Scientist: How does a binder grip a helical surface where greasy side chains lie among lysines, arginines and glutamines? That is the problem this site poses on 2-amino-4-hydroxy-6-hydroxymethyldihydropteridine diphosphokinase from Anaerolineaceae.

The target is: MHQVHLLIGSNIQPQQNMPAALKMLETFHPIKTCSRIWKTSAYGSPGPDFLNIAVLVETSLNPQEYKEKVIHPIETALKRQRFPDKNAPRTIDIDIIVYDGKIMDEGIWNKFFVTVPLADLLPQIKNPDSGESLQTIAQRMLDQGLVVFYANCLES

The starting 88-residue minibinder is: SDELKKRIGELIDELESEDAKAVAKELMELLEEAMEGDISDQFAESIGVLEGFIELLIMQMESDDPDFPSAEELKENLKKALKEVMAQ

Here is the predicted structure of the unmutated complex.
Amino acid sequence: MHQVHLLIGSNIQPQQNMPAALKMLETFHPIKTCSRIWKTSAYGSPGPDFLNIAVLVETSLNPQEYKEKVIHPIETALKRQRFPDKNAPRTIDIDIIVYDGKIMDEGIWNKFFVTVPLADLLPQIKNPDSGESLQTIAQRMLDQGLVVFYANCLES
Amino acid sequence: SDELKKRIGELIDELESEDAKAVAKELMELLEEAMEGDISDQFAESIGVLEGFIELLIMQMESDDPDFPSAEELKENLKKALKEVMAQ
């Protein structure tokens, strides 16, 4: 079994879409651990605020298989197009950030919407270039007001 | 409408039949009909969650993957999502 840290983000009705994504993910496998739910503003990107959560899961799949057999079905199931007045496109993004301790997305070190949720689960990992722990990097981002606590992880 | 909600509930119960894929497709059509007109954002999102689980169920019926979520678990989540729709 492989240990995989995922980032799940939503900017469309996230109070419903994020719990739905987590419920769908649990139909594939248990969620071992979850971060707090964090809110980020659209300052770095056009659009509404995002909610982000990091989760730890276990799978027998390699990264490409996990994308195809787990991530893509969930993203497809939640991405709907509706009439413009009622629905911006539903956006749920699920990304593999760490796979068996290997960094799969270097944004963990410098993208606040990745760094802060992942620091809840992996506070002690260190940037190989700077030697800084993820917790230290995340705290600077929190001190700058780039990410705001939203809620604790939802239980069923 | 209440008639549409009743029909949706009947179709979810029929997902146990040998015609489960055809039932799932009819259910998708009814949910798209429920999205027509002037509806709240909350109702639209509740319908979207139902549609999401129906899509997973259709994928399950077409999947050879023994590790894909079970039909029983997906139907249980469908029923929970239906409860939220019916409460509105």

Colleague: It has to cover the nonpolar patches while accommodating the charges around them, and it does so mainly with its third helix. All structures and binding outcomes here are computed, not measured.

Scientist: What does G48Y+V49S do in that helix?

Colleague: It is predicted to boost binding and becomes the reference. Glycine barely reaches target R82, whereas tyrosine lies against Q13, Q16, N17 and R82, hydrogen-bonding to Q13 and R82. Serine trades valine's packing on target A20 for a hydrogen bond to K23. Either replacement could be responsible.

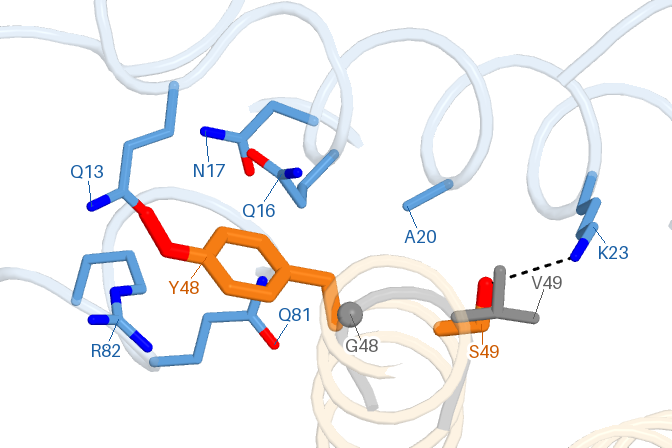
G48Y+V49S near target Q13, Q16, N17, K23 and R82, with the old binder overlaid on the new pose, old side chains gray, new ones orange and target residues blue. Only one of the repeated predictions is pictured each time, with dashes for its possible hydrogen bonds; the text follows the consensus of the predictions, so the two can differ.

Scientist: And E32R+F68M, in helix 2 and a loop?

Colleague: A large predicted loss. Arginine gives up the salt bridge to target R82, and methionine only grazes the target where phenylalanine rested on F28 and P73. A flexible chain may substitute poorly for that flat ring.

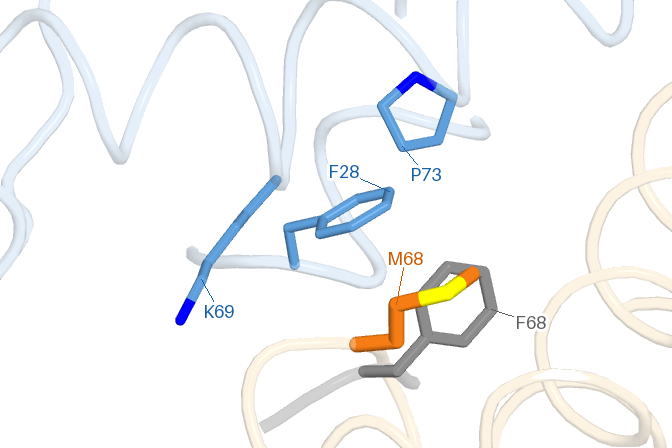
F68M beside target F28, K69 and P73.

Scientist: How about E55Y+E84R, in helices 3 and 4?

Colleague: The modelled interface deteriorates sharply. Tyrosine touches target T76 and A77 but loses glutamate's contact with R80. At binder position 84, a salt bridge to target K23 becomes a meeting of positive charges.

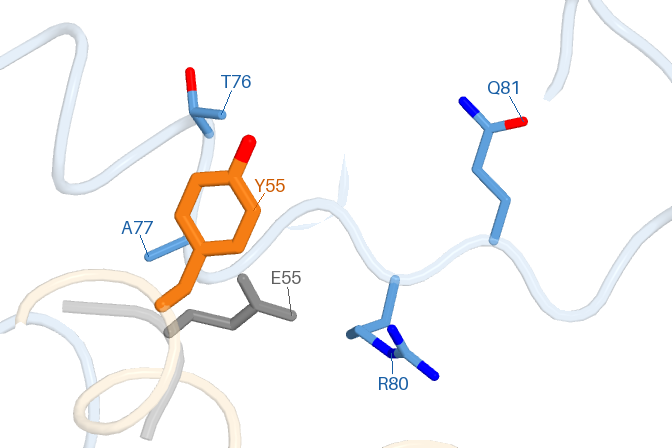
E55Y with target T76, A77 and R80.

Scientist: What if E32R comes with a helix 4 replacement, as E32R+L74K?

Colleague: That is expected to hurt badly. The reference has E32 paired with target R82 and L74 against T27, but the mutant cannot be placed reliably, so its contacts offer no explanation.

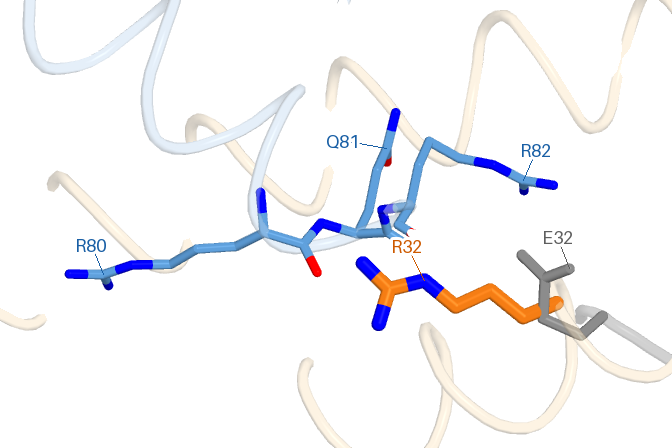
E32R overlaid on the earlier design's pose, near target R80, Q81 and R82.

Scientist: What about reversing two helix 4 charges with E73K+E84K?

Colleague: Predicted binding is essentially unchanged. K73 still lies against target T27, while K84 swaps the K23 salt bridge for a like-charge approach. That bridge seems dispensable, which casts suspicion on E55Y in the earlier pair.

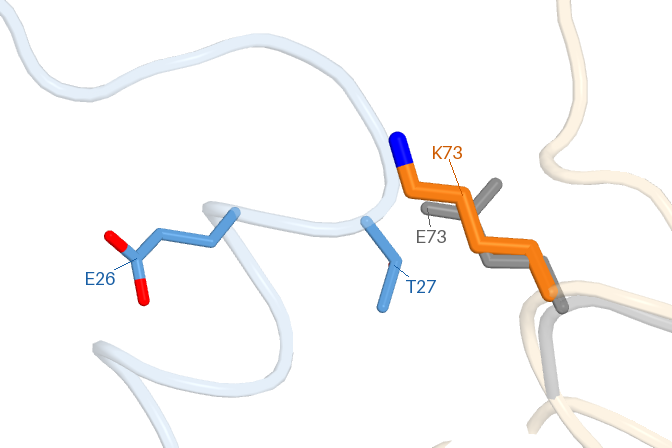
E73K beside target E26 and T27.

Scientist: And E51Q+E73S?

Colleague: It is predicted to diminish binding. Glutamine in helix 3 keeps contact with target Q81 but, being neutral, forfeits the R82 salt bridge, and binder E32 loses its bridge too. The short serine hardly reaches target T27.

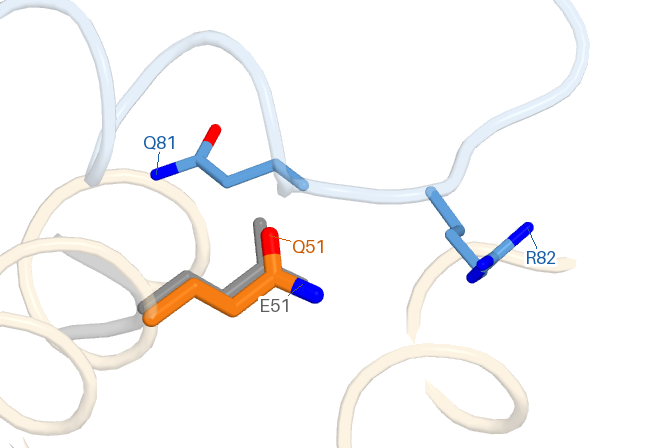
E51Q with target Q81 and R82.

Scientist: How does E32I+E55T fare?

Colleague: The modelled interface deteriorates. Isoleucine makes no lasting contact in place of the bridge to target R82, and threonine keeps A77 but loses R80. Removing two acids near these arginines may be the cost.

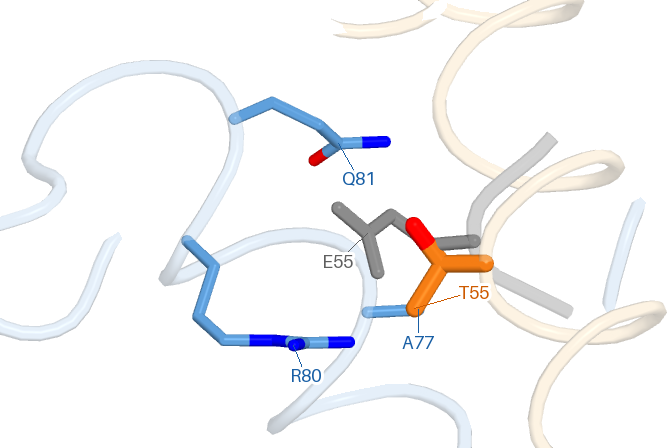
E55T near target A77, R80 and Q81.

Scientist: What happens with Y48V+S49T?

Colleague: A predicted gain, and this mutant becomes the reference. Valine retains packing on target Q16 and N17, threonine only brushes A20 and K23, and both positions lose their hydrogen bonds. The contacts don't explain the gain, though they suggest those bonds are not essential.

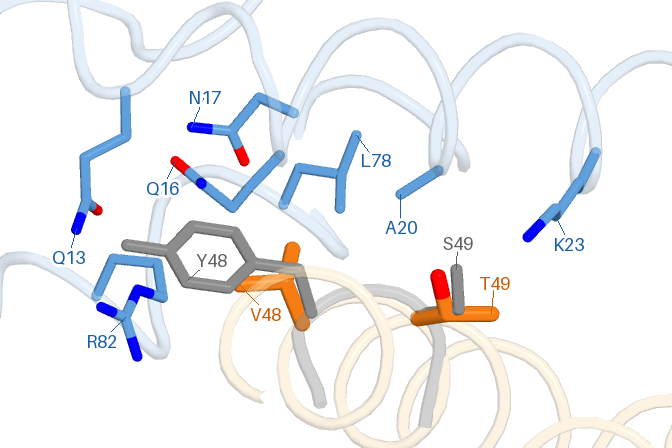
Y48V+S49T with target Q13, Q16, N17, A20, K23 and R82.

Scientist: And D41E+E45K, earlier in helix 3?

Colleague: The modelled interface holds about steady. The longer E41 reaches target Q15. K45 keeps the packing on target Q16 and P19 but loses the K23 salt bridge, which binder E84 picks up, perhaps compensating.

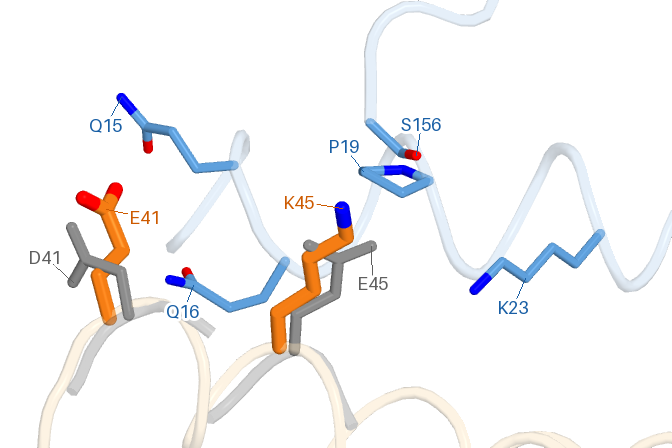
D41E+E45K near target Q15, Q16, P19 and K23.

Scientist: What about larger rings, with M35W+P69Y?

Colleague: They are expected to hurt considerably. In helix 2, tryptophan scarcely meets target R82, which methionine lay against. Tyrosine keeps proline's contacts with target T27 and F28, but the loop may miss proline's rigidity.

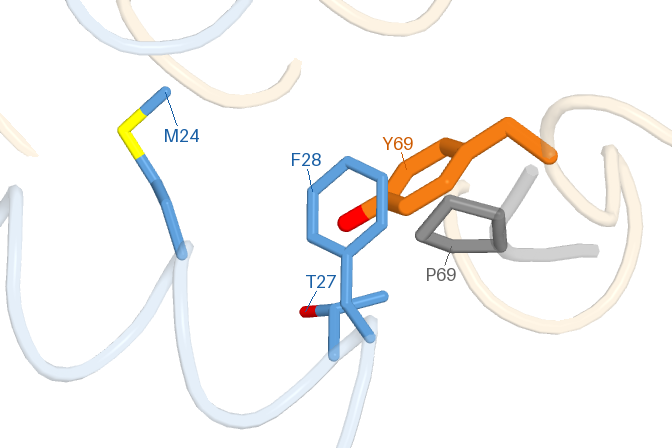
P69Y beside target M24, T27 and F28.

Scientist: And F53Y+F68Q?

Colleague: A predicted loss. Tyrosine in helix 3 preserves the contacts with target K23, M24 and T27. Glutamine keeps target F28 and hydrogen-bonds to the K69 backbone, but loses P73. Methionine here loses P73 too, so the phenyl ring may matter, although neither replacement is isolated.

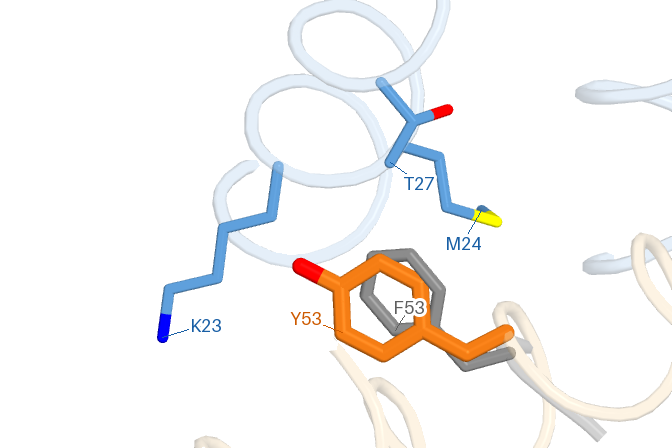
F53Y with target K23, M24 and T27.

Scientist: What does D41N+T49M do?

Colleague: It makes little predicted difference. Asparagine, like aspartate, just skims target Q16. Methionine packs on target A20 and K23 more fully than threonine, but binder E45 loses its K23 bridge, possibly offsetting that.

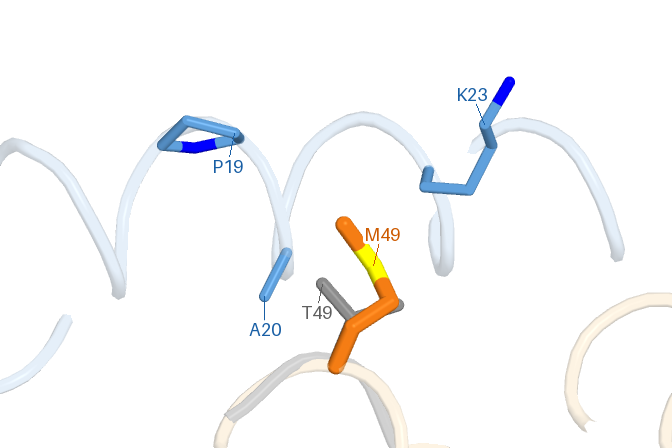
T49M near target P19, A20 and K23.

Scientist: How about E51D+F53M?

Colleague: It is predicted to diminish binding greatly. The shorter aspartate touches target F83 instead of bridging to R82, so charge alone seems insufficient. Methionine barely meets target K23 and M24 and leaves T27, all of which phenylalanine covers.

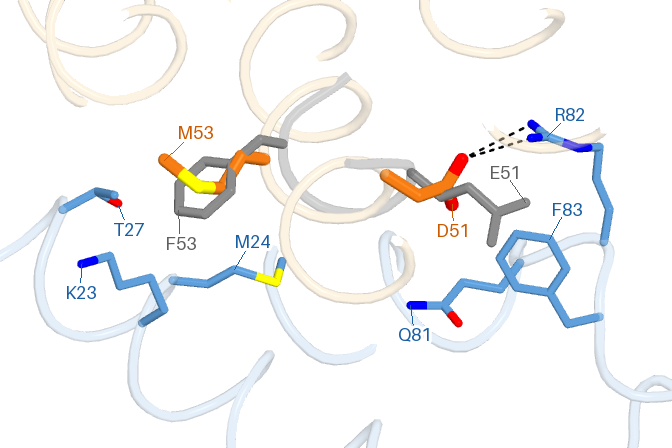
E51D+F53M with target K23, M24, T27, R82 and F83.

Scientist: And A44F+L56Q, both in helix 3?

Colleague: The modelled interface deteriorates severely. Phenylalanine adds target A20 and R82 to alanine's Q16 contact. Glutamine hydrogen-bonds to target T27 and keeps F28, but abandons leucine's contacts with M24, P73 and A77. A polar amide probably suits that greasy patch poorly.

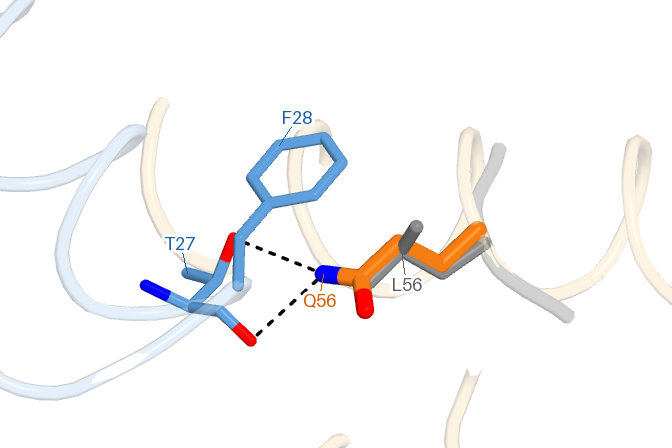
L56Q near target T27 and F28, with the old binder overlaid on the new pose.

Scientist: What if the ring moves one helical turn, with T49F+F53M?

Colleague: That brings a large predicted loss. F49 covers target A20, K23 and M24, but M53 keeps only T27, and binder A44 and V48 lose their contacts. Both mutants containing F53M fare poorly, suggesting the ring belongs at 53.

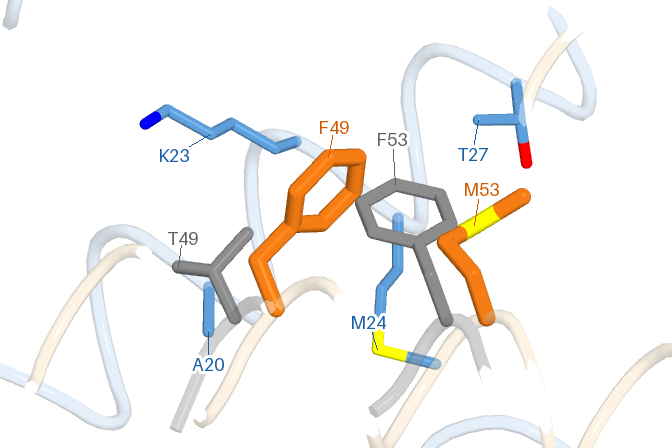
T49F+F53M with target A20, K23, M24 and T27.

Scientist: And M35D+E55L?

Colleague: It is expected to hurt. Aspartate adds a salt bridge to methionine's contact with target R82, and leucine touches R80 as well as A77. These added contacts don't explain the loss, though every mutant lacking binder E55 declines, hinting that its charge is useful.

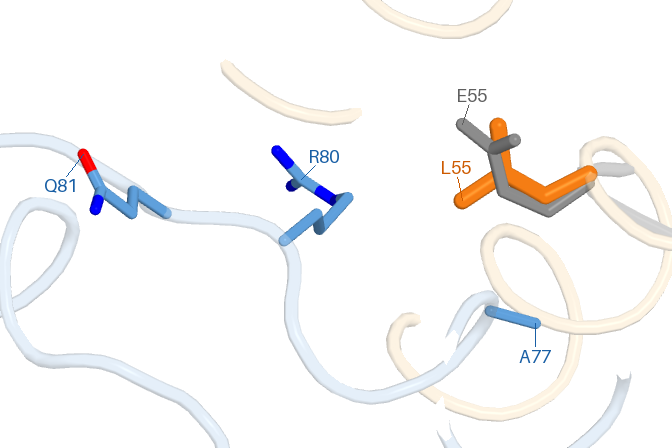
E55L near target A77, R80 and Q81.

Scientist: What about A44N+N77Y?

Colleague: A steep predicted loss. N44 touches target Q16 as alanine does, and tyrosine in helix 4 packs on T27, which asparagine only grazes. The contacts give no clear cause; losing helix-friendly alanine is one possibility.

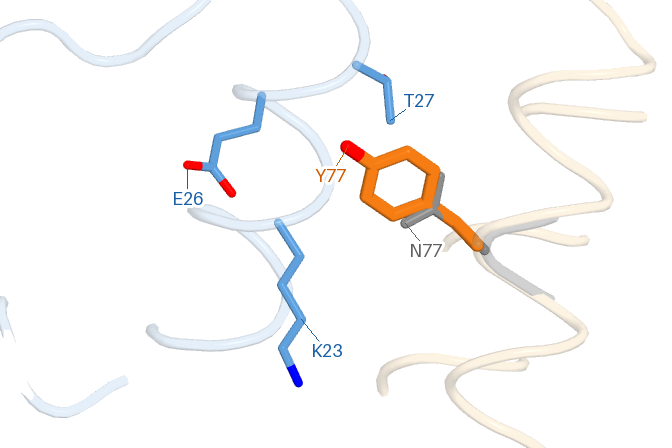
N77Y beside target K23, E26 and T27.

Scientist: And E32D+N77T?

Colleague: It is predicted to diminish binding. Aspartate bridges to target R80, where this reference's glutamate only brushes Q81 and R82, and threonine stays as marginal at T27 as asparagine. Again, a new salt bridge does not ensure improvement, and the cause is unclear.

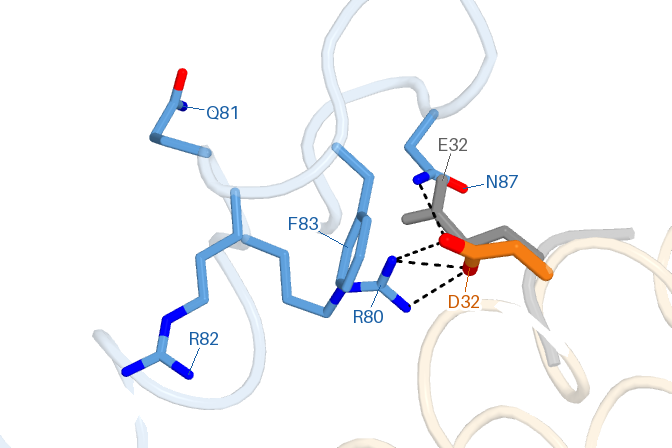
E32D near target R80, Q81 and R82.

Scientist: Which design comes out best overall?

Colleague: The one carrying G48V+V49T relative to the start, reached through Y48 and S49. Its predicted gain is large, and its interface is modelled with confidence.

Its sequence is: SDELKKRIGELIDELESEDAKAVAKELMELLEEAMEGDISDQFAESIVTLEGFIELLIMQMESDDPDFPSAEELKENLKKALKEVMAQ

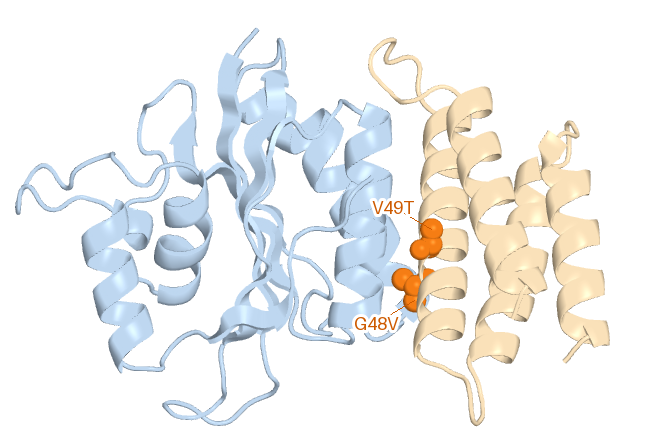
The final complex, with the target pale blue, the binder pale orange and side chains that differ from the start as orange spheres.

Scientist: So what does this target want from a binder?

Colleague: The predictions favor a nonpolar center: binder F53, L56 and M59 over the patch formed by target M24, T27, F28, P73 and A77, with loop residues F68 and P69 alongside. Near target R80 and R82, they favor glutamates at binder positions 32, 51 and 55, plus M35. Facing target Q16 through K23, they favor small A44 and compact V48 with T49, though methionine at 49 is tolerated. Binder positions 41, 45, 73 and 84 accept some changes of charge.

They argue against polar residues at 56 or 68, giving up the ring at 53, shortening or neutralizing E51, and placing arginine at 32 or bulky rings at 35, 44, 55, 69 or 77. Because the replacements come in pairs, each of these single-position preferences remains an inference.